# Shaping a minibinder against a bacterial cyclase/dehydrase

The target was a cyclase/dehydrase from Streptosporangiales, possibly a single domain of the full protein. Its binding site combined hydrophobic strands, the loops around them, and a helix bearing both nonpolar and charged side chains.

Target sequence: MADRTTSSITIGAGRSPIMTVIADFASYPEWAGQVKSARVLSADADGRPATVRFALDAGVISDEYTLAYTWHGEDSVDWNIAEAGKMVSGLTGSYRLADEGGGTEVTYELAVDLKVPMIGMIRRKAEKVIIDTALKGLKKRVEAS

Starting minibinder, 63 residues: DEREKLLKALEKLQDDFIKSDRAENSDEFKDLYKDAKEYVKKNKAGVATVKAIVILFMLIYVN

Backbone model:
């Protein structure tokens, strides 16, 4: 079983505002990157996004995939592929939030699987960059509120 | 050709990331880009592999 790549950051806010930012997929282009679109397709019983379709487009290459999200109050959220893309075959991850005195420790775990096997070391480094970029962006977005 | 267009797209993604406000202290991104370029050259990576690398870099922007 492949190890997941993980990292943590401390954000100077409570868990609720952090989870609100994580769940607001429509606003991701403002802080999480150059996503062409992230469309919520369904919601769970609590009204939180349950399935979200992402479109990636760099002109010469594009992909679309659907992630299924499971929310656990304000403690954590996890996701995995619900509908694989042309190249993206696995995108499993989680955020876990824990109180830490003056703020919240946010731990991000991610595993990326693509349909081309020959880039293992690059994949793990990319997972780390994805995670650290996301955590820094989340911190900046939440703390600027 | 398609391979060369993909390599230019990767270079643009790298340039865009470095110029963004989110690239603060981006040594690990620069190391990733360097390693990806070396991998492509050393292994004479074909179109499919270069596509996979470009997708990985696009995911940096998603998450």
């Amino acid at each position: 079983m492949a190890d997941r790549t993980t990292s943590s950051i401390t954000i100077g806010a409570g868990r609720s505002p952090i989870m609100t930012v994580i769940a607001d997929f429509a606003s991701y282009p403002e802080w999480a990157g150059q996503v062409k679109s992230a469309r919520v397709l369904s919601a769970d019983a609590d009204g939180r996004p349950a399935t979200v379709r992402f479109a990636l487009d760099a002109g010469v290459i594009s992909d679309e995939y659907t992630l299924a999200y499971t929310w656990h109050g304000e403690d954590s959220v996890d996701w995995n592929i619900a509908e694989a893309g042309k190249m993206v075959s696995g995108l499993t991850g989680s955020y876990r939030l824990a109180d830490e005195g003056g703020g919240t420790e946010v731990t991000y775990e991610l595993a990326v699987d693509l349909k081309v096997p020959m880039i293992g070391m690059i994949r793990r480094k990319a997972e780390k960059v994805i995670i650290d970029t996301a955590l820094k962006g989340l911190k900046k977005r939440v703390e600027a509120s | 050709d398609e391979r060369e267009k993909l390599l230019k797209a990767l270079e643009k993604l790298q340039d865009d990331f470095i110029k963004s406000d989110r690239a603060e202290n981006s040594d690990e991104f620069k190391d990733l880009y360097k390693d990806a370029k070396e991998y492509v050259k050393k292994n004479k990576a074909g179109v499919a592999t270069v596509k996979a690398i470009v997708i990985l870099f696009m995911l940096i922007y998603v998450n």

All structures and binding outcomes here came from computation, and none was measured.

In the starting model, binder helix 3 laid I55, L56, M58, L59, I60 and V62 against the target's nonpolar surface. Binder helix 2 ran along the target helix, where binder E28 and D35 formed salt bridges with target K128 and K125, respectively. Binder helix 1 reached the target loop containing I61.

## Helix 3 and the edges of the site

Owing to F29Y+A36V+L59P, the predicted complex weakened greatly relative to the start. Binder L59 had nestled among target L56, Y65, L91, V112 and I130, whereas proline made no lasting contact. Proline also lacks the amide hydrogen that a helix needs, and a distortion may explain why binder Y61 lost its backbone hydrogen bond to target G33. Contacts at binder positions 29 and 36 were unchanged, making L59P the likeliest cause.

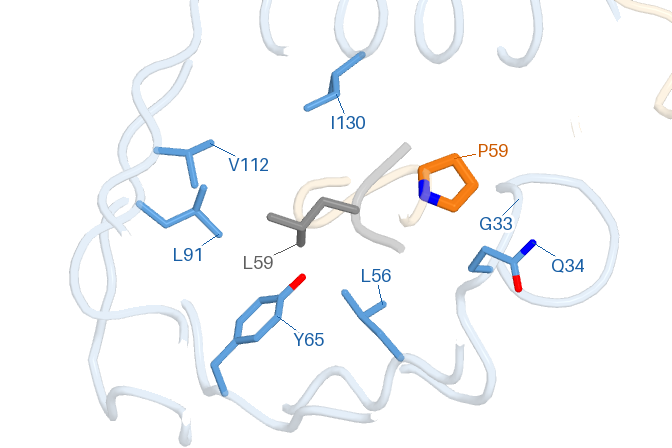
L59P, with the old side chain in gray, the new one in orange, and target residues including L56, Y65, L91, V112 and I130 in blue. Throughout, dashed lines are the polar contacts of just the one model drawn; only those that persist from model to model count as bonds in the text.

As a variant of the starting design, A9T+A36S was a stronger predicted binder. Binder A9 had only grazed target V60, and the larger threonine rested against it, while S36, like the alanine before it, hardly reached target I122. Elsewhere, binder D21 gained a backbone hydrogen bond to target K140, and binder Y61 lost its bond to target G33. The added packing plausibly helped, though neither change was tested alone. Both were carried forward.

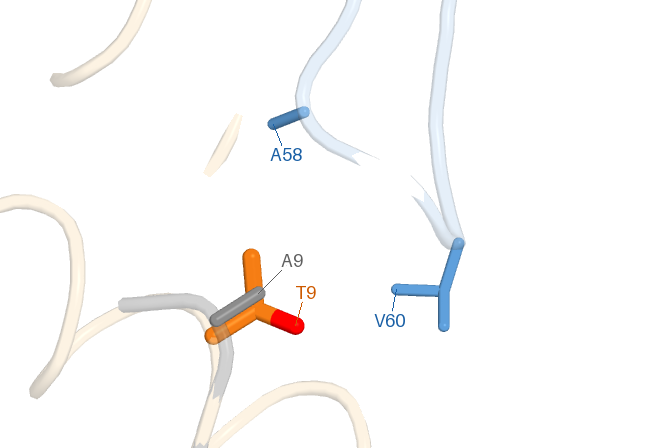
A9T beside target A58 and V60.

Where F17V+N25H+K51T was made, modelled affinity slipped below that of the best design so far. Valine lost the contact that binder F17 had made with target T133, and binder position 25 shifted from target K136 to T133. Binder T51 kept target I61 and added M87, but the hydrogen bond to target K140 disappeared. The new contacts apparently did not repay the losses, and the changes were dropped.

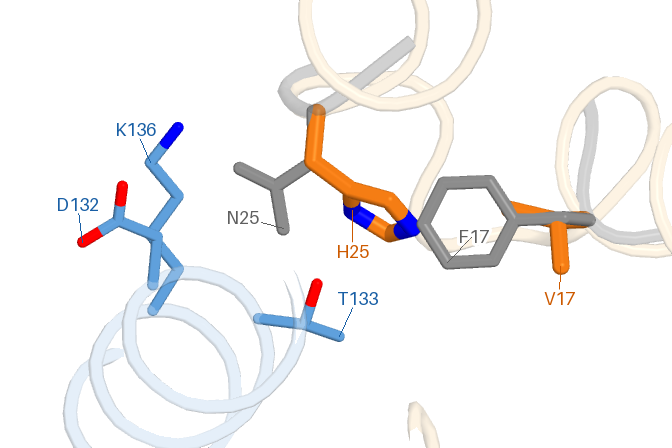
N25H and F17V near target D132, T133 and K136.

Introducing N25W+L59Y+V62W sharply lowered predicted binding. Binder Y59 kept most of leucine's partners, exchanging target L91 for V88. Binder W62 met the same residues as valine, and W25 added target T133. However, binder E28 lost its salt bridge and binder I60 left target T133, suggesting that the bulky rings fitted only by displacing other parts of the interface.

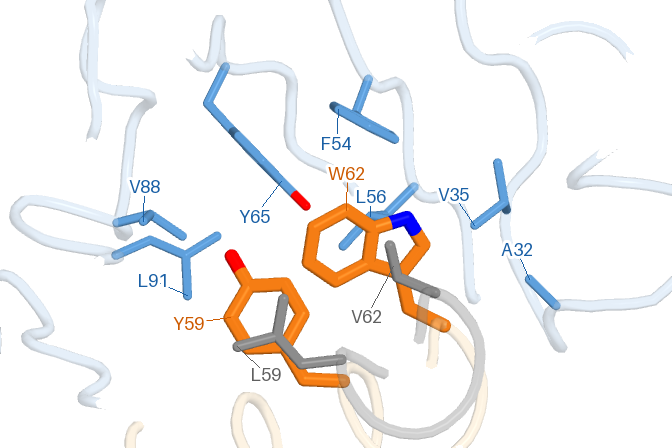
L59Y and V62W among target V35, F54, L56, Y65, V88 and L91.

Variant T9R+I53H, modelled against the target, showed a loss in affinity. Binder R9 kept target V60 and hydrogen-bonded to the backbone of target A58, while binder H53 reached target I122 from a position with no stable contact before. Meanwhile, binder N25, E28 and L59 lost their packing against target K136, D132 and L91, respectively. Local gains seemed to have been outweighed by losses farther away.

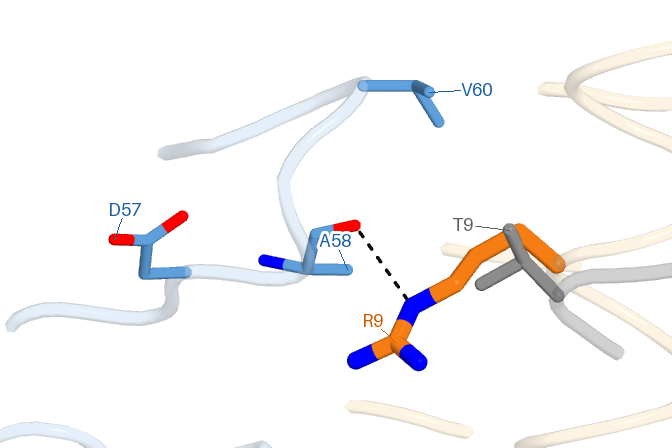
T9R beside target D57, A58 and V60.

The binder bearing F29W+L59D+V62G fell far short of the best design so far in predicted binding. Binder W29 still lay against target V129, but D59 and G62 only skimmed the surface that leucine and valine had covered, and binder E28 lost its salt bridge. Burying a carboxylate is costly, and glycine has no side chain to pack, so either helix 3 change could have done the damage.

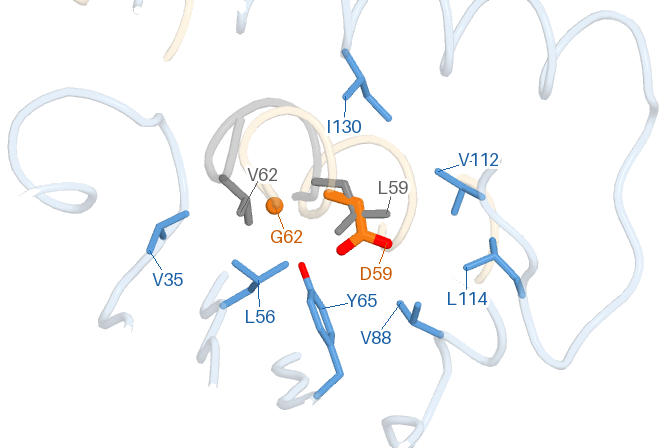
L59D and V62G facing target V35, L56, Y65, V88 and I130.

## The binder's C-terminus and first loop

Owing to A23T+M58L+N63H, the modelled complex strengthened. Binder N63 had been only loosely engaged in the best design so far. Histidine settled against target F54 and L91, hydrogen-bonded to target Y65 and made a backbone hydrogen bond to target Y108. A ring with polar nitrogens probably suited this mix of nonpolar surface and tyrosine hydroxyls.

The credit could have been shared, since binder T23 gained a contact with target T133 and binder N25 added target D132 and T133. Binder L58 retained target L56 and A58, though not D57. All three changes were kept.

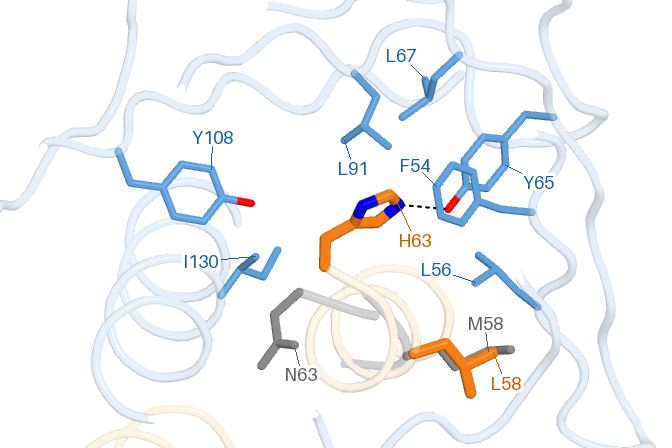
N63H and M58L with target F54, L56, Y65, L91 and Y108.

As a variant of the best design so far, E24G+N25T+E28Q was predicted to be a stronger binder. Binder E28 had paired with target K128 but also sat near the negative charge of target D132. Neutral glutamine gave up the salt bridge and hydrogen-bonded to D132, so relief of repulsion was a reasonable explanation, although this change was not isolated. Binder T25 preserved a hydrogen bond to target T133 while losing the one to K136, and position 24 stayed marginal. This set was also carried forward.

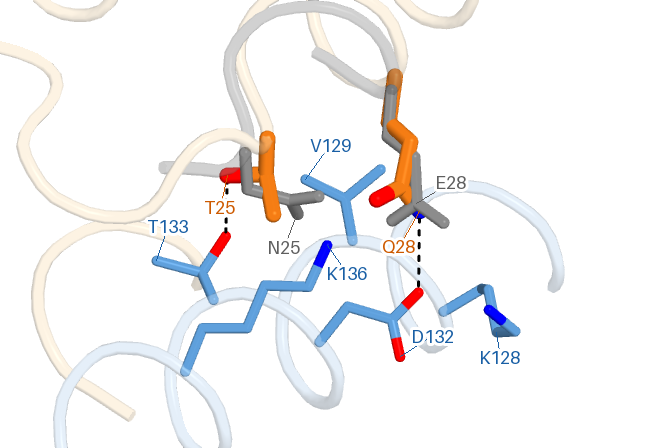
N25T and E28Q along target K128, D132, T133 and K136.

Where L6A+D31K+V62I was made, computed affinity was roughly preserved. Binder I62 covered target F54 and L56 just as valine had, consistent with room for a slightly larger branched side chain. Binder position 6 moved from target I61 to V60, and position 31 lost only a glancing contact with target K125. With no clear gain, the changes were not retained.

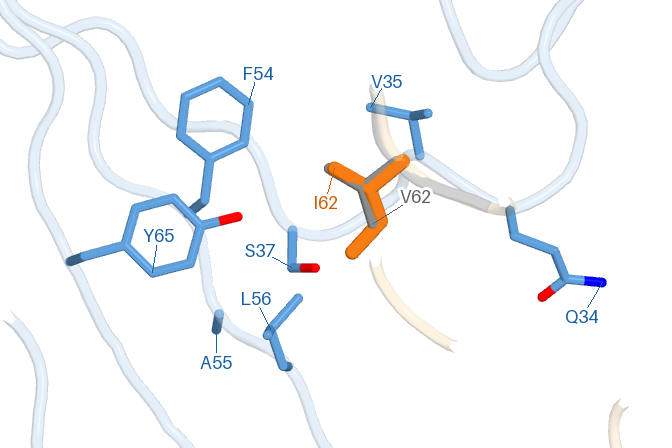
V62I near target V35, F54, L56 and Y65.

Introducing A52M+H63I lowered expected binding. Binder I63 found nonpolar contacts with target L91, Y108 and I130, but histidine's hydrogen bonds and its contact with target F54 were gone. Binder M52 reached beyond target V116 to M87 and L114, while nearby binder L56 lost target I122 and R123. Missing polar bonds, crowding at position 52, or both may have been responsible.

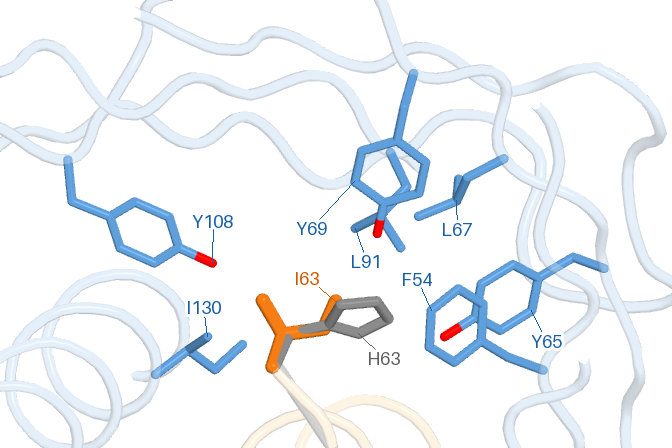
H63I among target F54, Y65, L91, Y108 and I130.

Variant T9M+A52V+H63V, assessed against the target, showed a large loss in predicted affinity. Binder V63 left histidine's partners for target A32 and A134, and binder M9 traded target V60 for A58. Enlarging binder position 52 again added contacts while binder L56 lost target I122 and R123. The pattern resembled the previous design, but the effects of positions 52 and 63 remained entangled.

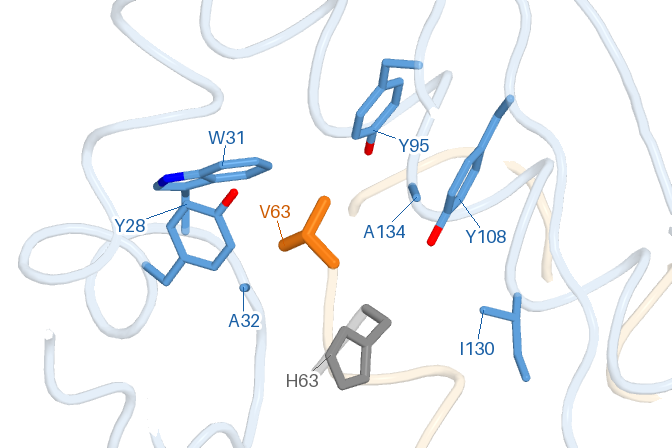
H63V with target A32, Y108, I130 and A134.

## Helices 2 and 3 along the target helix and strands

The binder bearing L59D+I60V greatly underperformed the best design so far in the predictions. Binder V60 kept isoleucine's contacts with target V129 and I130. Binder D59 hydrogen-bonded to target Y65 but gave up leucine's packing, and binder H63 lost its backbone bond to target Y108. The new bond was probably poor compensation for placing a charge in a hydrophobic pocket.

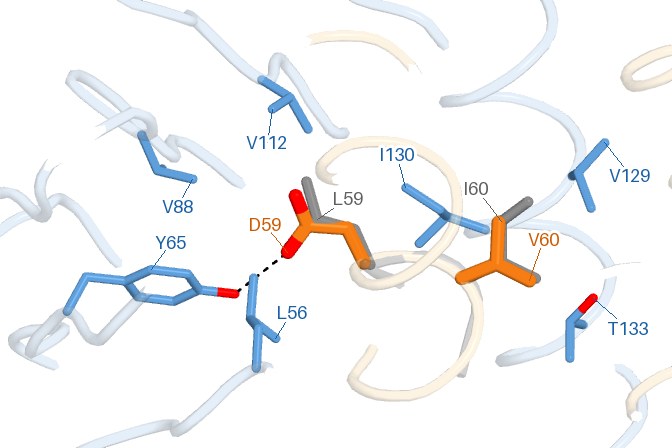
L59D and I60V near target L56, Y65, V112, V129 and I130.

Owing to Q28H+L32Y+V62S, the computed complex weakened severely. Binder H28 maintained the hydrogen bond to target D132, but Y32 exchanged leucine's contact with target V129 for I122. Small, polar S62 scarcely reached target F54 and L56, which valine had covered. Binder F17 and L56 also lost contacts, so disturbed nonpolar packing in several places was a likely cause.

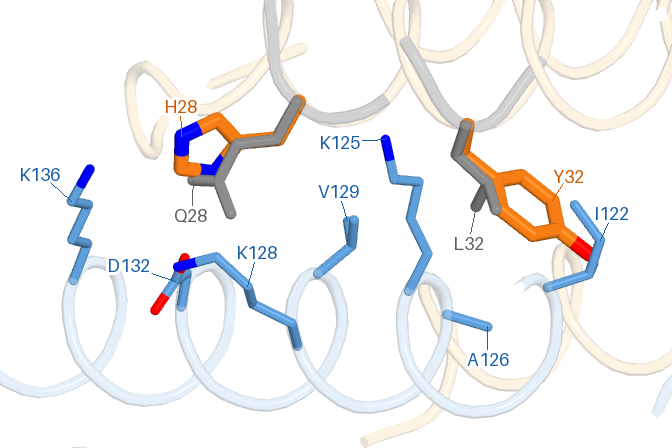
L32Y and Q28H along target I122, K125, A126, V129 and D132.

As a variant of the best design so far, Q28H+D31W was a weaker binder in the model. Binder H28 reproduced glutamine's packing and hydrogen bond with target D132. Binder W31 found no stable partner, where aspartate had brushed target K125. These small differences did not explain the decline.

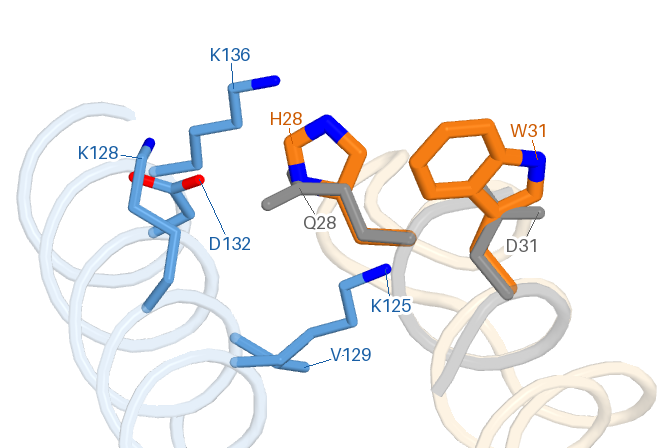
Q28H and D31W near target K125, K128 and D132.

Where T9E+K19P+L59I was made, predicted affinity fell steeply. Binder I59 retained target I130 but lost L56, Y65 and V112. Isoleucine branches closer to the backbone than leucine, so shape appeared to matter as well as hydrophobicity. The other changes may have contributed: binder E9 moved from target V60 to A58, and proline at position 19, which had no stable target contact before or after, could have disturbed helix 1.

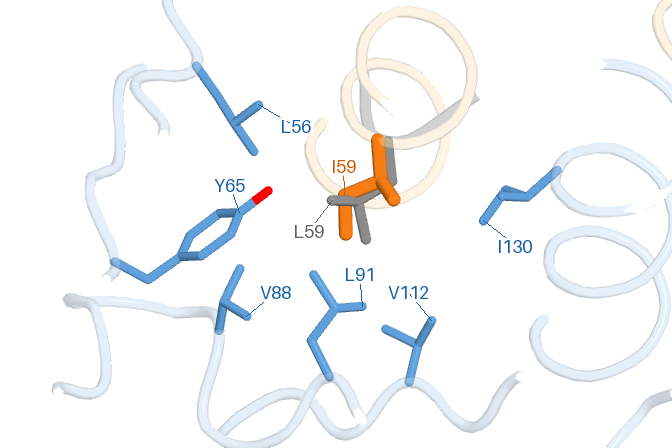
L59I among target L56, Y65, V112 and I130.

Introducing L32I+V54A+I60F greatly lowered modelled binding. Binder I32, like tyrosine earlier, lost target V129 and picked up I122. Binder A54 still touched target I61, and F60 added target A126 to its existing partners, but binder L56 lost target I122 and R123. Altered branching at position 32 or added bulk at position 60 may have shifted the fit against the target helix.

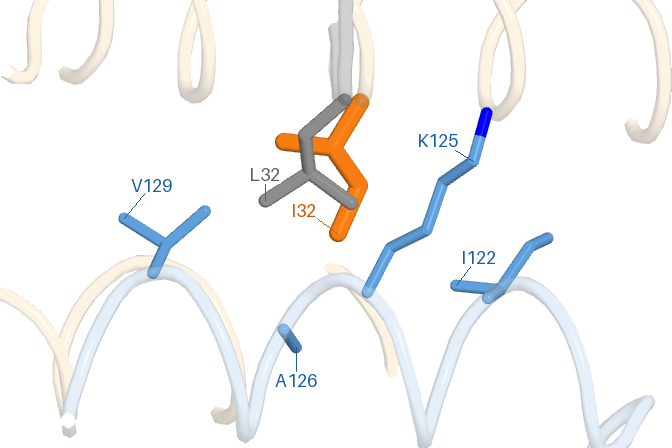
L32I beside target I122, K125, A126 and V129.

## The polar rim near target Q34 and K140

Variant R22E+V54L+Y61R, evaluated against the target, showed a loss in computed affinity. Binder E22 replaced a backbone hydrogen bond to target K140 with a salt bridge. Binder R61 kept its contact with target Q34 and added a backbone hydrogen bond to it, while binder L54 stayed on target I61. Although binder L58 lost target D57, the contacts gave no clear reason for the result. Exposed polar pairs compete with water and often add little.

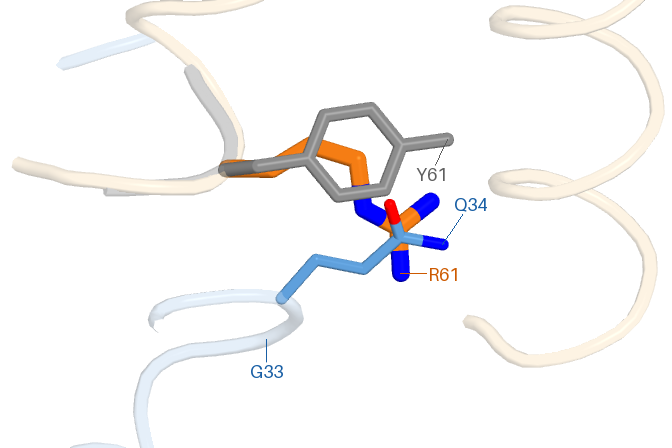
Y61R beside target G33 and Q34.

## What the target asked of a binder

The best design overall carried A9T+A23T+E24G+N25T+E28Q+A36S+M58L+N63H. It was predicted to bind far better than the start, and its interface was modelled with confidence.

Final sequence: DEREKLLKTLEKLQDDFIKSDRTGTSDQFKDLYKDSKEYVKKNKAGVATVKAIVILFLLIYVH

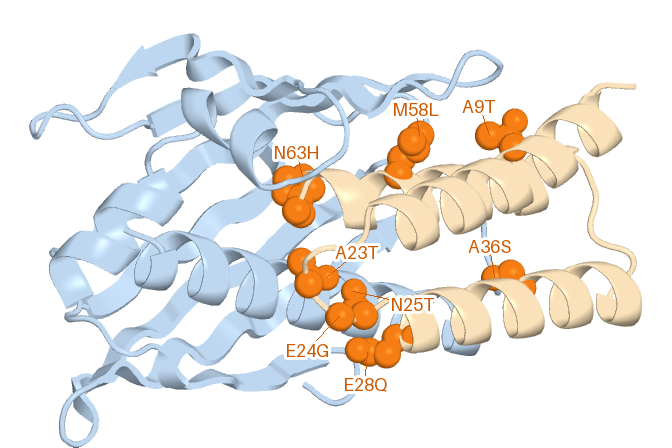
The whole final complex, with the target in pale blue, the binder in pale orange, and side chains that differ from the start as orange spheres.

The predictions favored an aliphatic core on binder helix 3, formed by I55, L56, L58, L59, I60 and V62. Because changes always came in groups, each preference was an inference. The best supported was leucine at binder position 59, since every design with proline, tyrosine, aspartate or isoleucine there fared far worse. Position 62 suited valine or isoleucine against target F54 and L56. Position 63 did best with histidine, which combined packing with hydrogen bonds to target Y65 and Y108.

Along the target helix, the predictions favored leucine at binder position 32, reaching target V129, and neutral glutamine at position 28, beside target D132. Threonine suited binder positions 23 and 25 near target T133, and position 9 against target V60. Binder D35 and Y39 also held this helix, but were never varied.

Designs scored worse when they put charge or proline in the binder's core, aromatic bulk at positions 32, 59, 60 or 62, glycine or serine at 62, long side chains at 9, or larger residues at 52 together with aliphatic ones at 63. Extra contacts alone were an unreliable guide, and predicted binding was best when new interactions left the core packing in place.